# Fitting an antibody to the helix and strand of an acylphosphatase

This site on an acylphosphatase from the Terrabacteria group poses a mixed chemical problem. A helix and a nearby strand display aromatic rings among charged side chains and backbone polar groups. A binder must cover the rings while compensating the polar groups for any water it displaces.

Every structure here is computed, and effects on binding are inferred from scores of the modelled interfaces rather than measured.

Target: MKRYYGIVSGRVQGVGFRYFCQYNALRLDLTGSVKNLSNGNVEFYIQGDESKILIFLDRIQRGDGRFIQVEDYQIKEMDPVLNEKGFGYY

Starting antibody Fv: VH: EVQLVQSGAEVKKPGASVKVSCKASGYNILDFLIHWVRQAPGQGLEWIGGIYPLGGYKFYRRKFQGRVTMTADTSTSTVYMELSSLRSEDTAVYYCARGEDEDTDFADYWGQGTLVTVSS VL: DVQVTQSPSSLSASVGDRVTITCRSSQSLLISNGKNRLSWYLHKPGKAPQLLIYEASNRASGVPDRFSGSGSGTDFTLTISSLQPEDFATYYCQQEWDILQTFGQGTKVEIK

Predicted complex (target, then binder):
Amino acid sequence: MKRYYGIVSGRVQGVGFRYFCQYNALRLDLTGSVKNLSNGNVEFYIQGDESKILIFLDRIQRGDGRFIQVEDYQIKEMDPVLNEKGFGYY
Amino acid sequence: EVQLVQSGAEVKKPGASVKVSCKASGYNILDFLIHWVRQAPGQGLEWIGGIYPLGGYKFYRRKFQGRVTMTADTSTSTVYMELSSLRSEDTAVYYCARGEDEDTDFADYWGQGTLVTVSS
Amino acid sequence: DVQVTQSPSSLSASVGDRVTITCRSSQSLLISNGKNRLSWYLHKPGKAPQLLIYEASNRASGVPDRFSGSGSGTDFTLTISSLQPEDFATYYCQQEWDILQTFGQGTKVEIK
């Protein structure tokens, strides 16, 4: 069980990026959340099996090949949260 | 004037499939998650799933995974929900719904509902 | 799944009564911007559900002042300050914290 905090920059607001994150997290059985920031970036928390988290990070970095274009991202490991269910978006 | 207009009532036998349409007008279908909600007789509201058409992202409640398919046809501004392997407990009124803007998950625009009756 | 549970499952009241319905979530619905991802809907047979309250406390457009929402985190309340004849219906809370959304089981309000 691992948890990561991340910030993503690029063409990531108004292009369905938060739903893209939710879609991938659900299919990988990960929990967490994703939020638009006022500076145009997106922040996320992702928690679960580390091998699945690595797949998640690879997918979001690549984008959807159409409208979502990730230019940069930063991640930081943090302590897991007990009893987190689902994947929220804000 | 956002409107969601659904296809008409259906009568099906157990084991069949039903495909309900939800035609949207007054906005760009690509920009919004469309929810599907049902109510069986004597039961509460039940969220089935949703689709975000821009990327084709689909979200299904686990109970319906394997039996439900949601699709969108942006050229006709229509979203579809198909439910397969029907059983009597799938008899319900099915609604499509949309939030106010792309950042809202609550639904304030609803279709008129589609009665699906599954009878042996 | 994030679960929400309503209480009571039904009630009877007279026109003019104050009615209170509660909703409890299995986890906090509060997000980092201070908003709660909890909505209230009214549903009458033969009609589509109607949004009453969003983000726990905001009335939707056109909803009368007698409807109010309160609460935060895991415990939420819908209040009808003075029940009117048109308010008999079933009321539902819904969590939108998770994209896989969940309705409460409903509260049927009957007019005596």

H: and L: mark the antibody's heavy and light chains, and unprefixed residues belong to the target. Numbering is sequential along each chain. Each mutant is built on the running best and compared with it.

## H:Gly56Asp and L:Asn33Asp

H:Gly56 in CDR-H2 has no steady target contact, and L:Asn33 in CDR-L1 grazes Lys35. The mutant outperforms the starting design in silico and becomes the running best. L:Asp33 packs against Lys35, H:Asp56 finds no partner, and L:Arg37 leaves Tyr90. Attraction to the lysine may help, though neither mutation is tested alone.

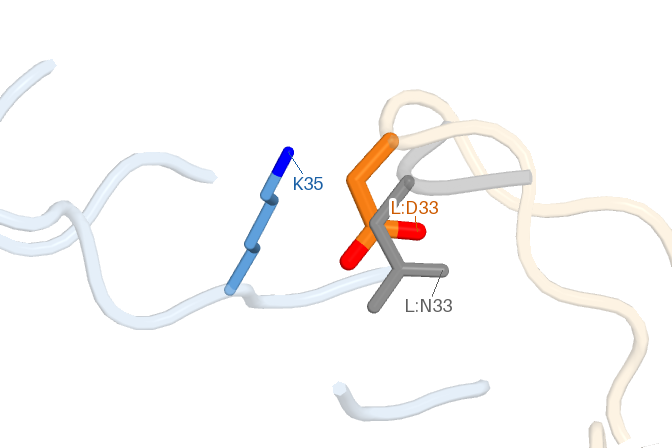
L:Asn33Asp beside Lys35, with the old side chain gray, the new one orange and the target blue. These views use one predicted model apiece and draw its polar contacts as dashes; some don't hold up in repeat predictions, and the text doesn't count them.

## H:Tyr57Asn, H:Glu102Asn and L:Trp97Met

H:Tyr57 in CDR-H2 covers the helix residues Tyr19, Phe20 and Tyr23. The backbone of H:Glu102 in CDR-H3 hydrogen-bonds to Tyr89, and L:Trp97 in CDR-L3 lies across Gly86, Phe87 and Gly88. By the score, this mutant is far inferior. No reliable pose emerges, plausibly because two broad aromatic surfaces disappear together.

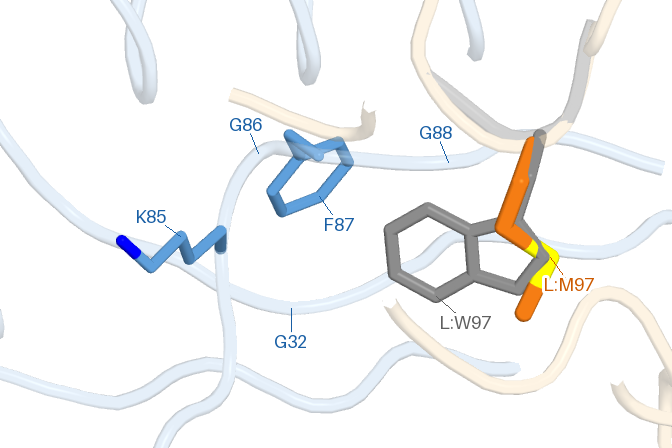
L:Trp97Met laid onto the earlier pose, near Gly86, Phe87 and Gly88.

## H:Leu33Phe, H:Glu102Met and H:Asp105His

H:Leu33 in CDR-H1 rests on Tyr19, and H:Glu102 bonds to Tyr89. H:Asp105 in CDR-H3 hydrogen-bonds to both tyrosines. The result is about level, so the running best stays. H:Phe33 keeps the Tyr19 contact, H:Met102 brushes both rings, and H:His105 packs against them. Packing may offset the lost hydrogen bonds.

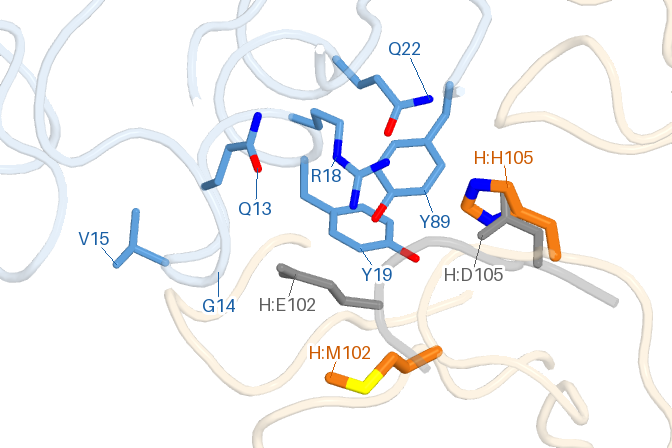
H:Glu102Met and H:Asp105His near Arg18, Tyr19 and Tyr89.

## H:Asp105Leu and L:Ile31Thr

H:Asp105 bridges Tyr19 and Tyr89, while L:Ile31 in CDR-L1 touches Tyr90. The score hardly moves, and the pair is set aside. Both replacements pack against the same partners as before. L:Arg37 trades its bond to the Tyr89 backbone for contact with Tyr90, so small changes may cancel.

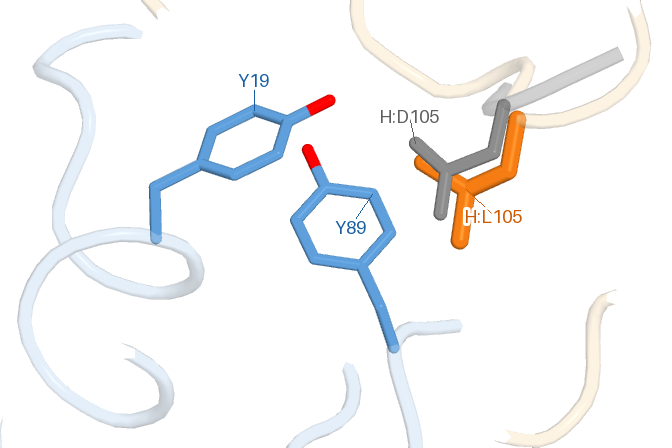
H:Asp105Leu with Tyr19 and Tyr89.

## H:Asp105Leu

Here only the aspartate bonded to Tyr19 and Tyr89 changes. The mutant roughly ties the running best and is not kept. Leucine lies against both rings, suggesting that nonpolar contact is worth about as much here as hydrogen bonds from a carboxylate, which is costly to desolvate.

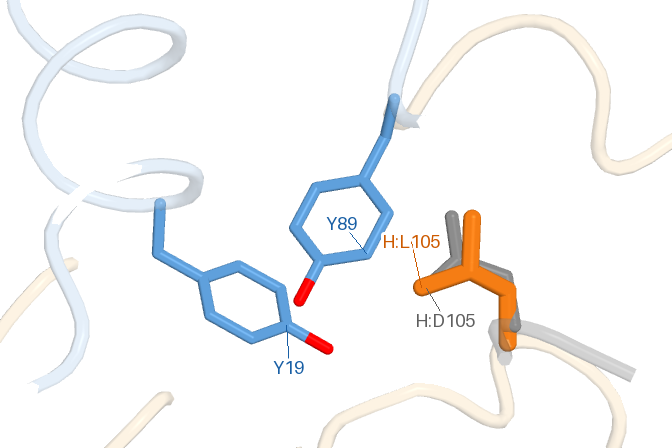
The single mutation H:Asp105Leu beside Tyr19 and Tyr89.

## H:Asp105Leu, L:Ser32Pro and L:Ile99Val

The tyrosine-bridging H:Asp105 changes again, along with L:Ser32 in CDR-L1, which hydrogen-bonds to Lys35. L:Ile99 in CDR-L3 touches Tyr19 and Gln22 and pairs its backbone with Phe87. This combination is superior by the score, and all three mutations carry forward.

H:Leu105 meets both tyrosines, L:Pro32 meets Lys35 and Tyr90, and L:Val99 adds Tyr89 but loses the Phe87 bond. L:Trp97 gains a backbone-to-backbone bond with Tyr89, L:Asp98 bonds to Gln22, and L:Gln27 releases Lys85. Since H:Asp105Leu alone is neutral, the light-chain changes probably contribute, perhaps by reseating CDR-L3 along the strand.

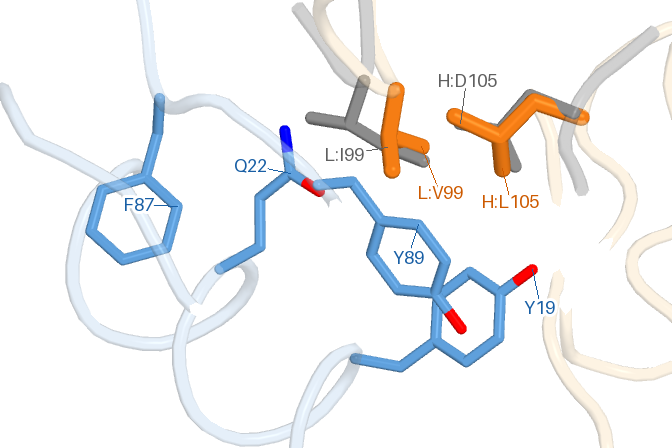
L:Ile99Val and H:Asp105Leu among Tyr19, Gln22, Phe87 and Tyr89.

## L:Arg37Lys

L:Arg37 in CDR-L1 hydrogen-bonds to the Tyr89 backbone. Lysine outperforms it in silico and joins the running best. The new residue has no steady target contact, while L:Gln27 regains its bond to the Lys85 backbone and L:Pro32 leaves Lys35. These contacts do not clearly explain the gain.

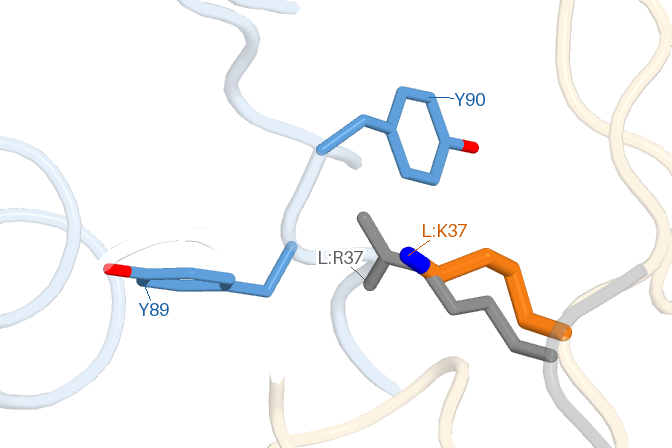
L:Arg37Lys near Tyr89 and Tyr90.

## H:Leu105Phe

H:Leu105 now rests on Tyr89 alone. With phenylalanine, the design underperforms badly in silico. The ring reaches both Tyr19 and Tyr89, but the L:Trp97–Tyr89 and L:Asp98–Gln22 bonds vanish, and L:Val99 leaves Tyr19. The extra bulk seems to disturb CDR-L3.

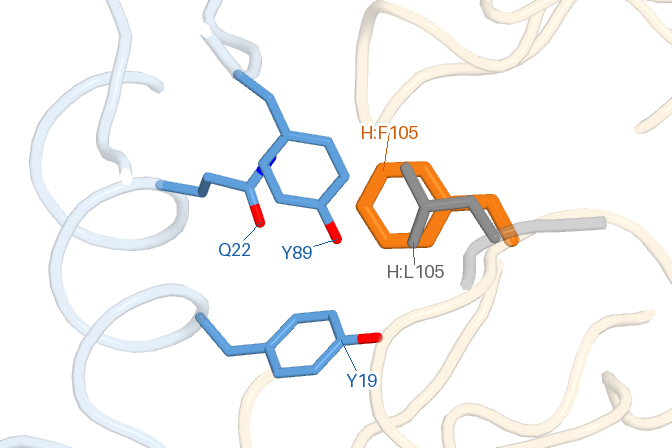
H:Leu105Phe with Tyr19, Gln22 and Tyr89.

## H:Leu54Met and H:Tyr57Pro

In CDR-H2, H:Leu54 contacts Val15 and Phe67, while H:Tyr57 covers the helix and now also bonds to Asp64. The pair proves far inferior by the score. H:Met54 keeps only Phe67, H:Pro57 makes glancing contacts, and the pose shifts, with H:Leu33 losing Tyr19. Proline's small surface and constrained backbone are likely contributors.

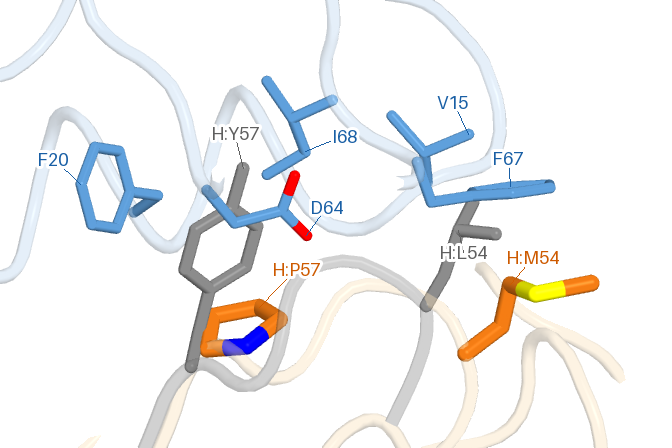
H:Tyr57Pro and H:Leu54Met near Val15, Phe20 and Phe67, with the old binder laid onto the new pose.

## L:Asp33Ser, L:Asp98Ser and L:Leu100Val

L:Asp33 now only skims Lys35. In CDR-L3, L:Asp98 bonds to Gln22 and the Phe87 backbone, and L:Leu100 touches Leu26. The mutant underperforms in silico. Most contacts survive, although L:Ser98 lacks the aspartate's packing against Phe87. Smaller side chains or the loss of two negative charges could be responsible.

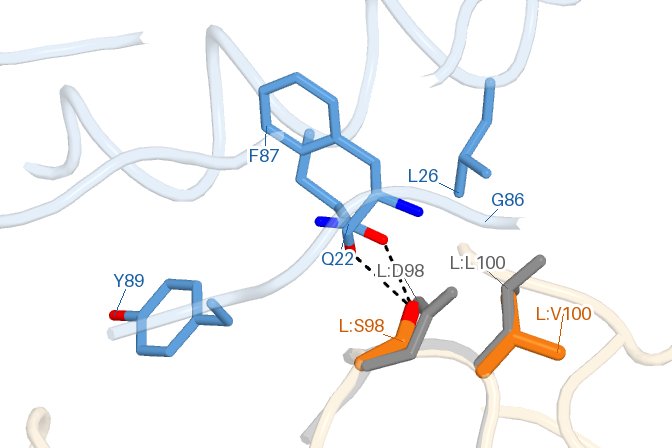
L:Asp98Ser and L:Leu100Val beside Gln22, Leu26 and Phe87.

## H:Ile29Phe, H:Asp103Asn and L:Ile31Thr

H:Ile29 in CDR-H1 has no steady target partner, H:Asp103 in CDR-H3 forms a salt bridge with Arg18, and L:Ile31 touches Tyr90. The score rates this mutant far inferior. H:Asn103 makes only a hydrogen bond to Arg18, H:Phe29 stays unengaged, and L:Thr31 retains Tyr90. L:Trp97 loses Tyr90, and L:Asp98 loses Gln22. Both the missing charge pair and the disturbed CDR-L3 may matter.

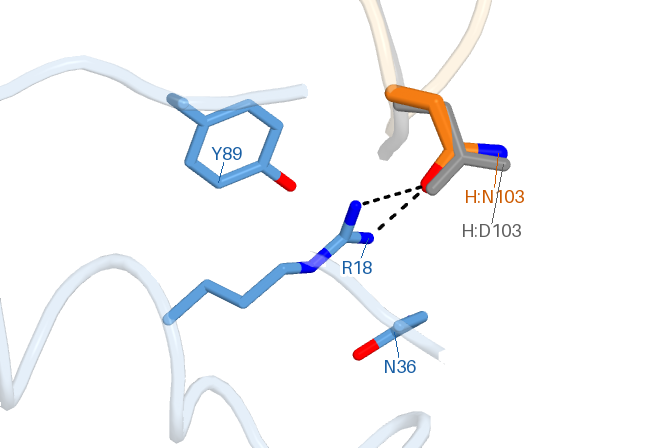
H:Asp103Asn near Arg18, Asn36 and Tyr89.

## L:Asp98Phe

L:Asp98 links Gln22 and the Phe87 backbone through hydrogen bonds. Its replacement underperforms in silico. Phenylalanine lies against Leu26, Gly86 and Phe87 but makes neither bond, and L:Val99 leaves Tyr89. Added packing apparently fails to repay those losses.

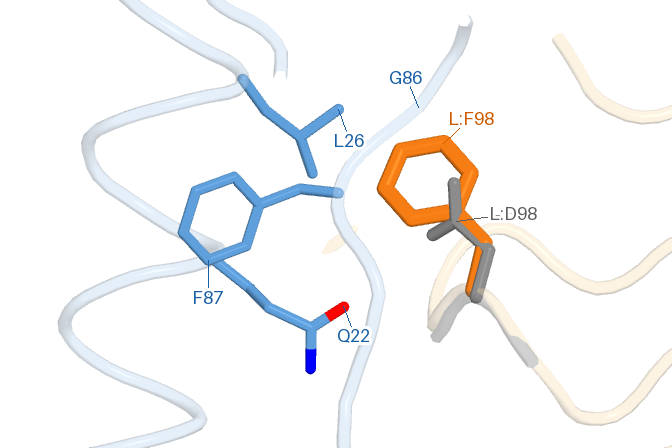
L:Asp98Phe among Gln22, Leu26, Gly86 and Phe87.

## H:Leu33Ile

H:Leu33 sits against Tyr19. Its isomer is inferior by the score. Isoleucine touches the same ring, so the contacts offer no explanation, though branching nearer the backbone might fit less well.

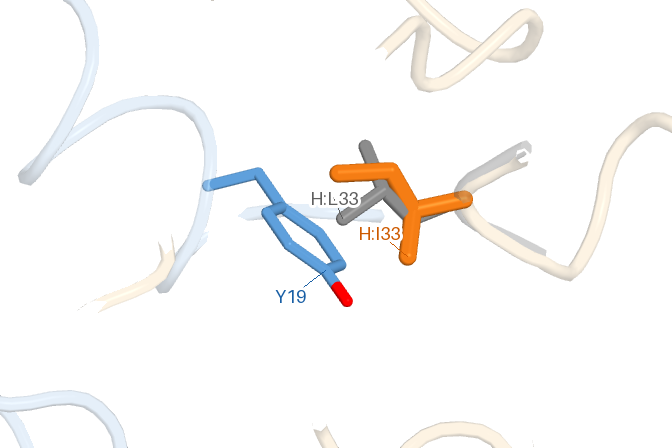
H:Leu33Ile beside Tyr19.

## H:Tyr57Arg and H:Leu105Glu

H:Tyr57 covers the helix aromatics, and H:Leu105 touches Tyr89. In silico, the mutant underperforms by a wide margin and yields no dependable pose. Because aspartate is tolerated at H:105, losing the tyrosine is the likelier cause, but the two effects are not separated.

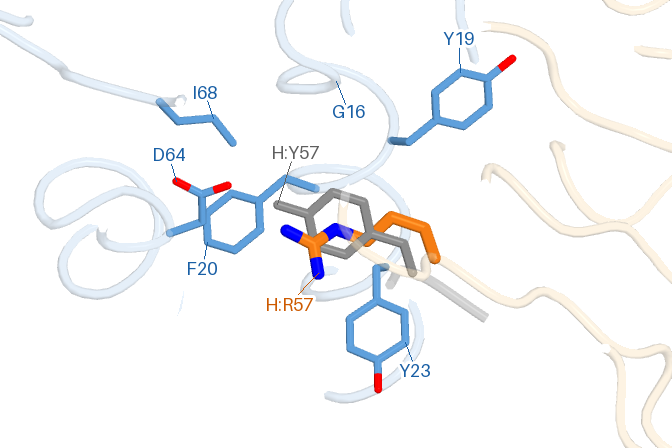
H:Tyr57Arg with Tyr19, Phe20, Tyr23 and Asp64.

## H:Leu54Ala, H:Tyr57Trp and L:Trp97Tyr

H:Leu54 touches Val15 and Phe67, H:Tyr57 spans the helix and Asp64, and L:Trp97 runs from Gly86 to Tyr90. The result is far inferior by the score. H:Ala54 exchanges its packing for a backbone bond to Arg66. H:Trp57 packs broadly without bonding to Asp64, and L:Tyr97 loses Gly86, Phe87 and the Tyr90 hydrogen bond. Any of these losses could outweigh the wider coverage of the helix.

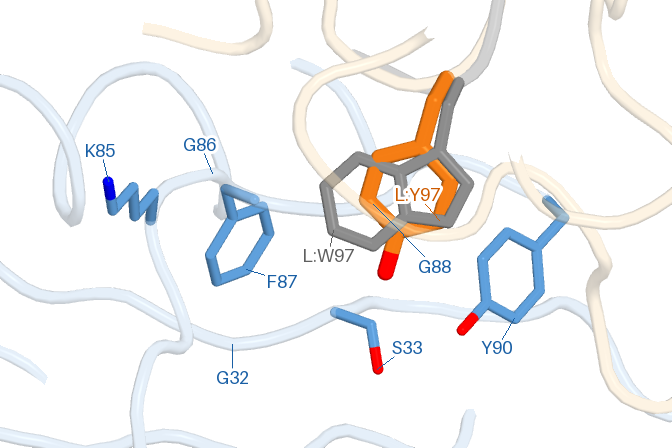
L:Trp97Tyr near Gly86, Phe87, Gly88 and Tyr90.

## H:Glu102His and L:Asp33Tyr

H:Glu102 now has a salt bridge with Arg18 as well as its backbone bond to Tyr89, while L:Asp33 grazes Lys35. This mutant underperforms severely in silico. H:His102 loses both interactions, L:Tyr33 packs against Lys35, and L:Asp98 releases Gln22. The lost salt bridge may matter, since the earlier, tolerated H:Glu102Met had none to break.

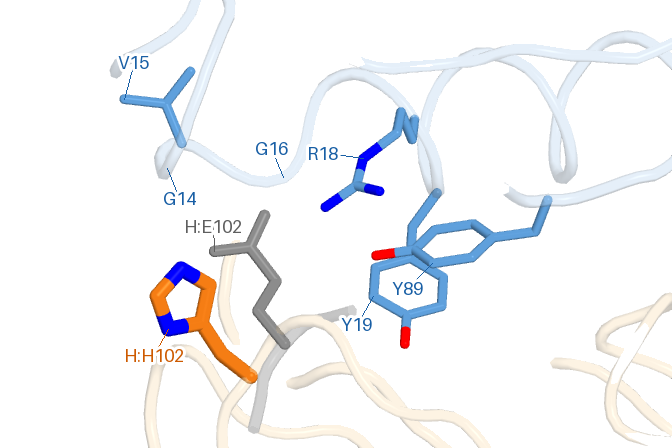
H:Glu102His near Gly14, Arg18, Tyr19 and Tyr89.

## The resulting design

The overall best is the mutant that adds L:Arg37Lys to H:Gly56Asp, H:Asp105Leu, L:Ser32Pro, L:Asn33Asp and L:Ile99Val. It far outperforms the start in silico, and its interface is predicted with moderate confidence.

Final sequence: VH: EVQLVQSGAEVKKPGASVKVSCKASGYNILDFLIHWVRQAPGQGLEWIGGIYPLGDYKFYRRKFQGRVTMTADTSTSTVYMELSSLRSEDTAVYYCARGEDEDTLFADYWGQGTLVTVSS VL: DVQVTQSPSSLSASVGDRVTITCRSSQSLLIPDGKNKLSWYLHKPGKAPQLLIYEASNRASGVPDRFSGSGSGTDFTLTISSLQPEDFATYYCQQEWDVLQTFGQGTKVEIK

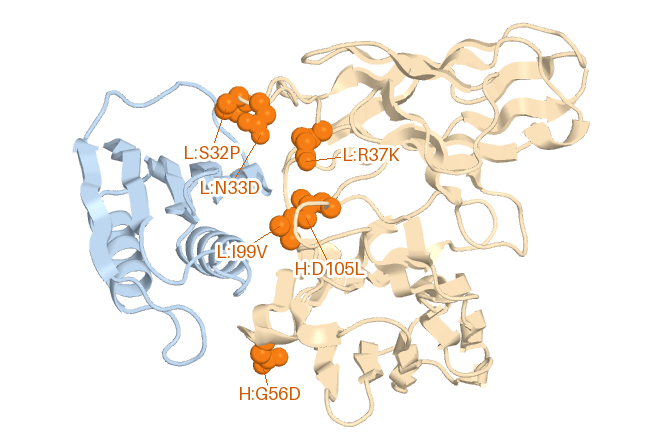
The final complex, with the target pale blue, the binder pale orange and the mutated side chains as orange spheres.

## What this target wants

The predictions favor aromatic cover for the helix from H:Tyr52, H:Tyr57 and H:Phe59, flanked by leucines at H:33 and H:54. Along the strand, they favor L:Trp97 for packing and hydrogen bonding, aspartate at L:98, and aliphatic residues at L:99 and L:100. Acidic side chains at H:102 and H:103 complement Arg18, and a medium-sized residue such as leucine suits H:105. Lysine is preferred to arginine at L:37, for unclear reasons.

Single mutations argue against phenylalanine at H:105 or L:98 and isoleucine at H:33. Combined mutations warn, less directly, against replacing H:Tyr57 or L:Trp97, or removing the charges paired with Arg18. Extra packing is predicted to be a poor trade when it costs CDR-L3 its hydrogen bonds to Gln22 and the target's strand.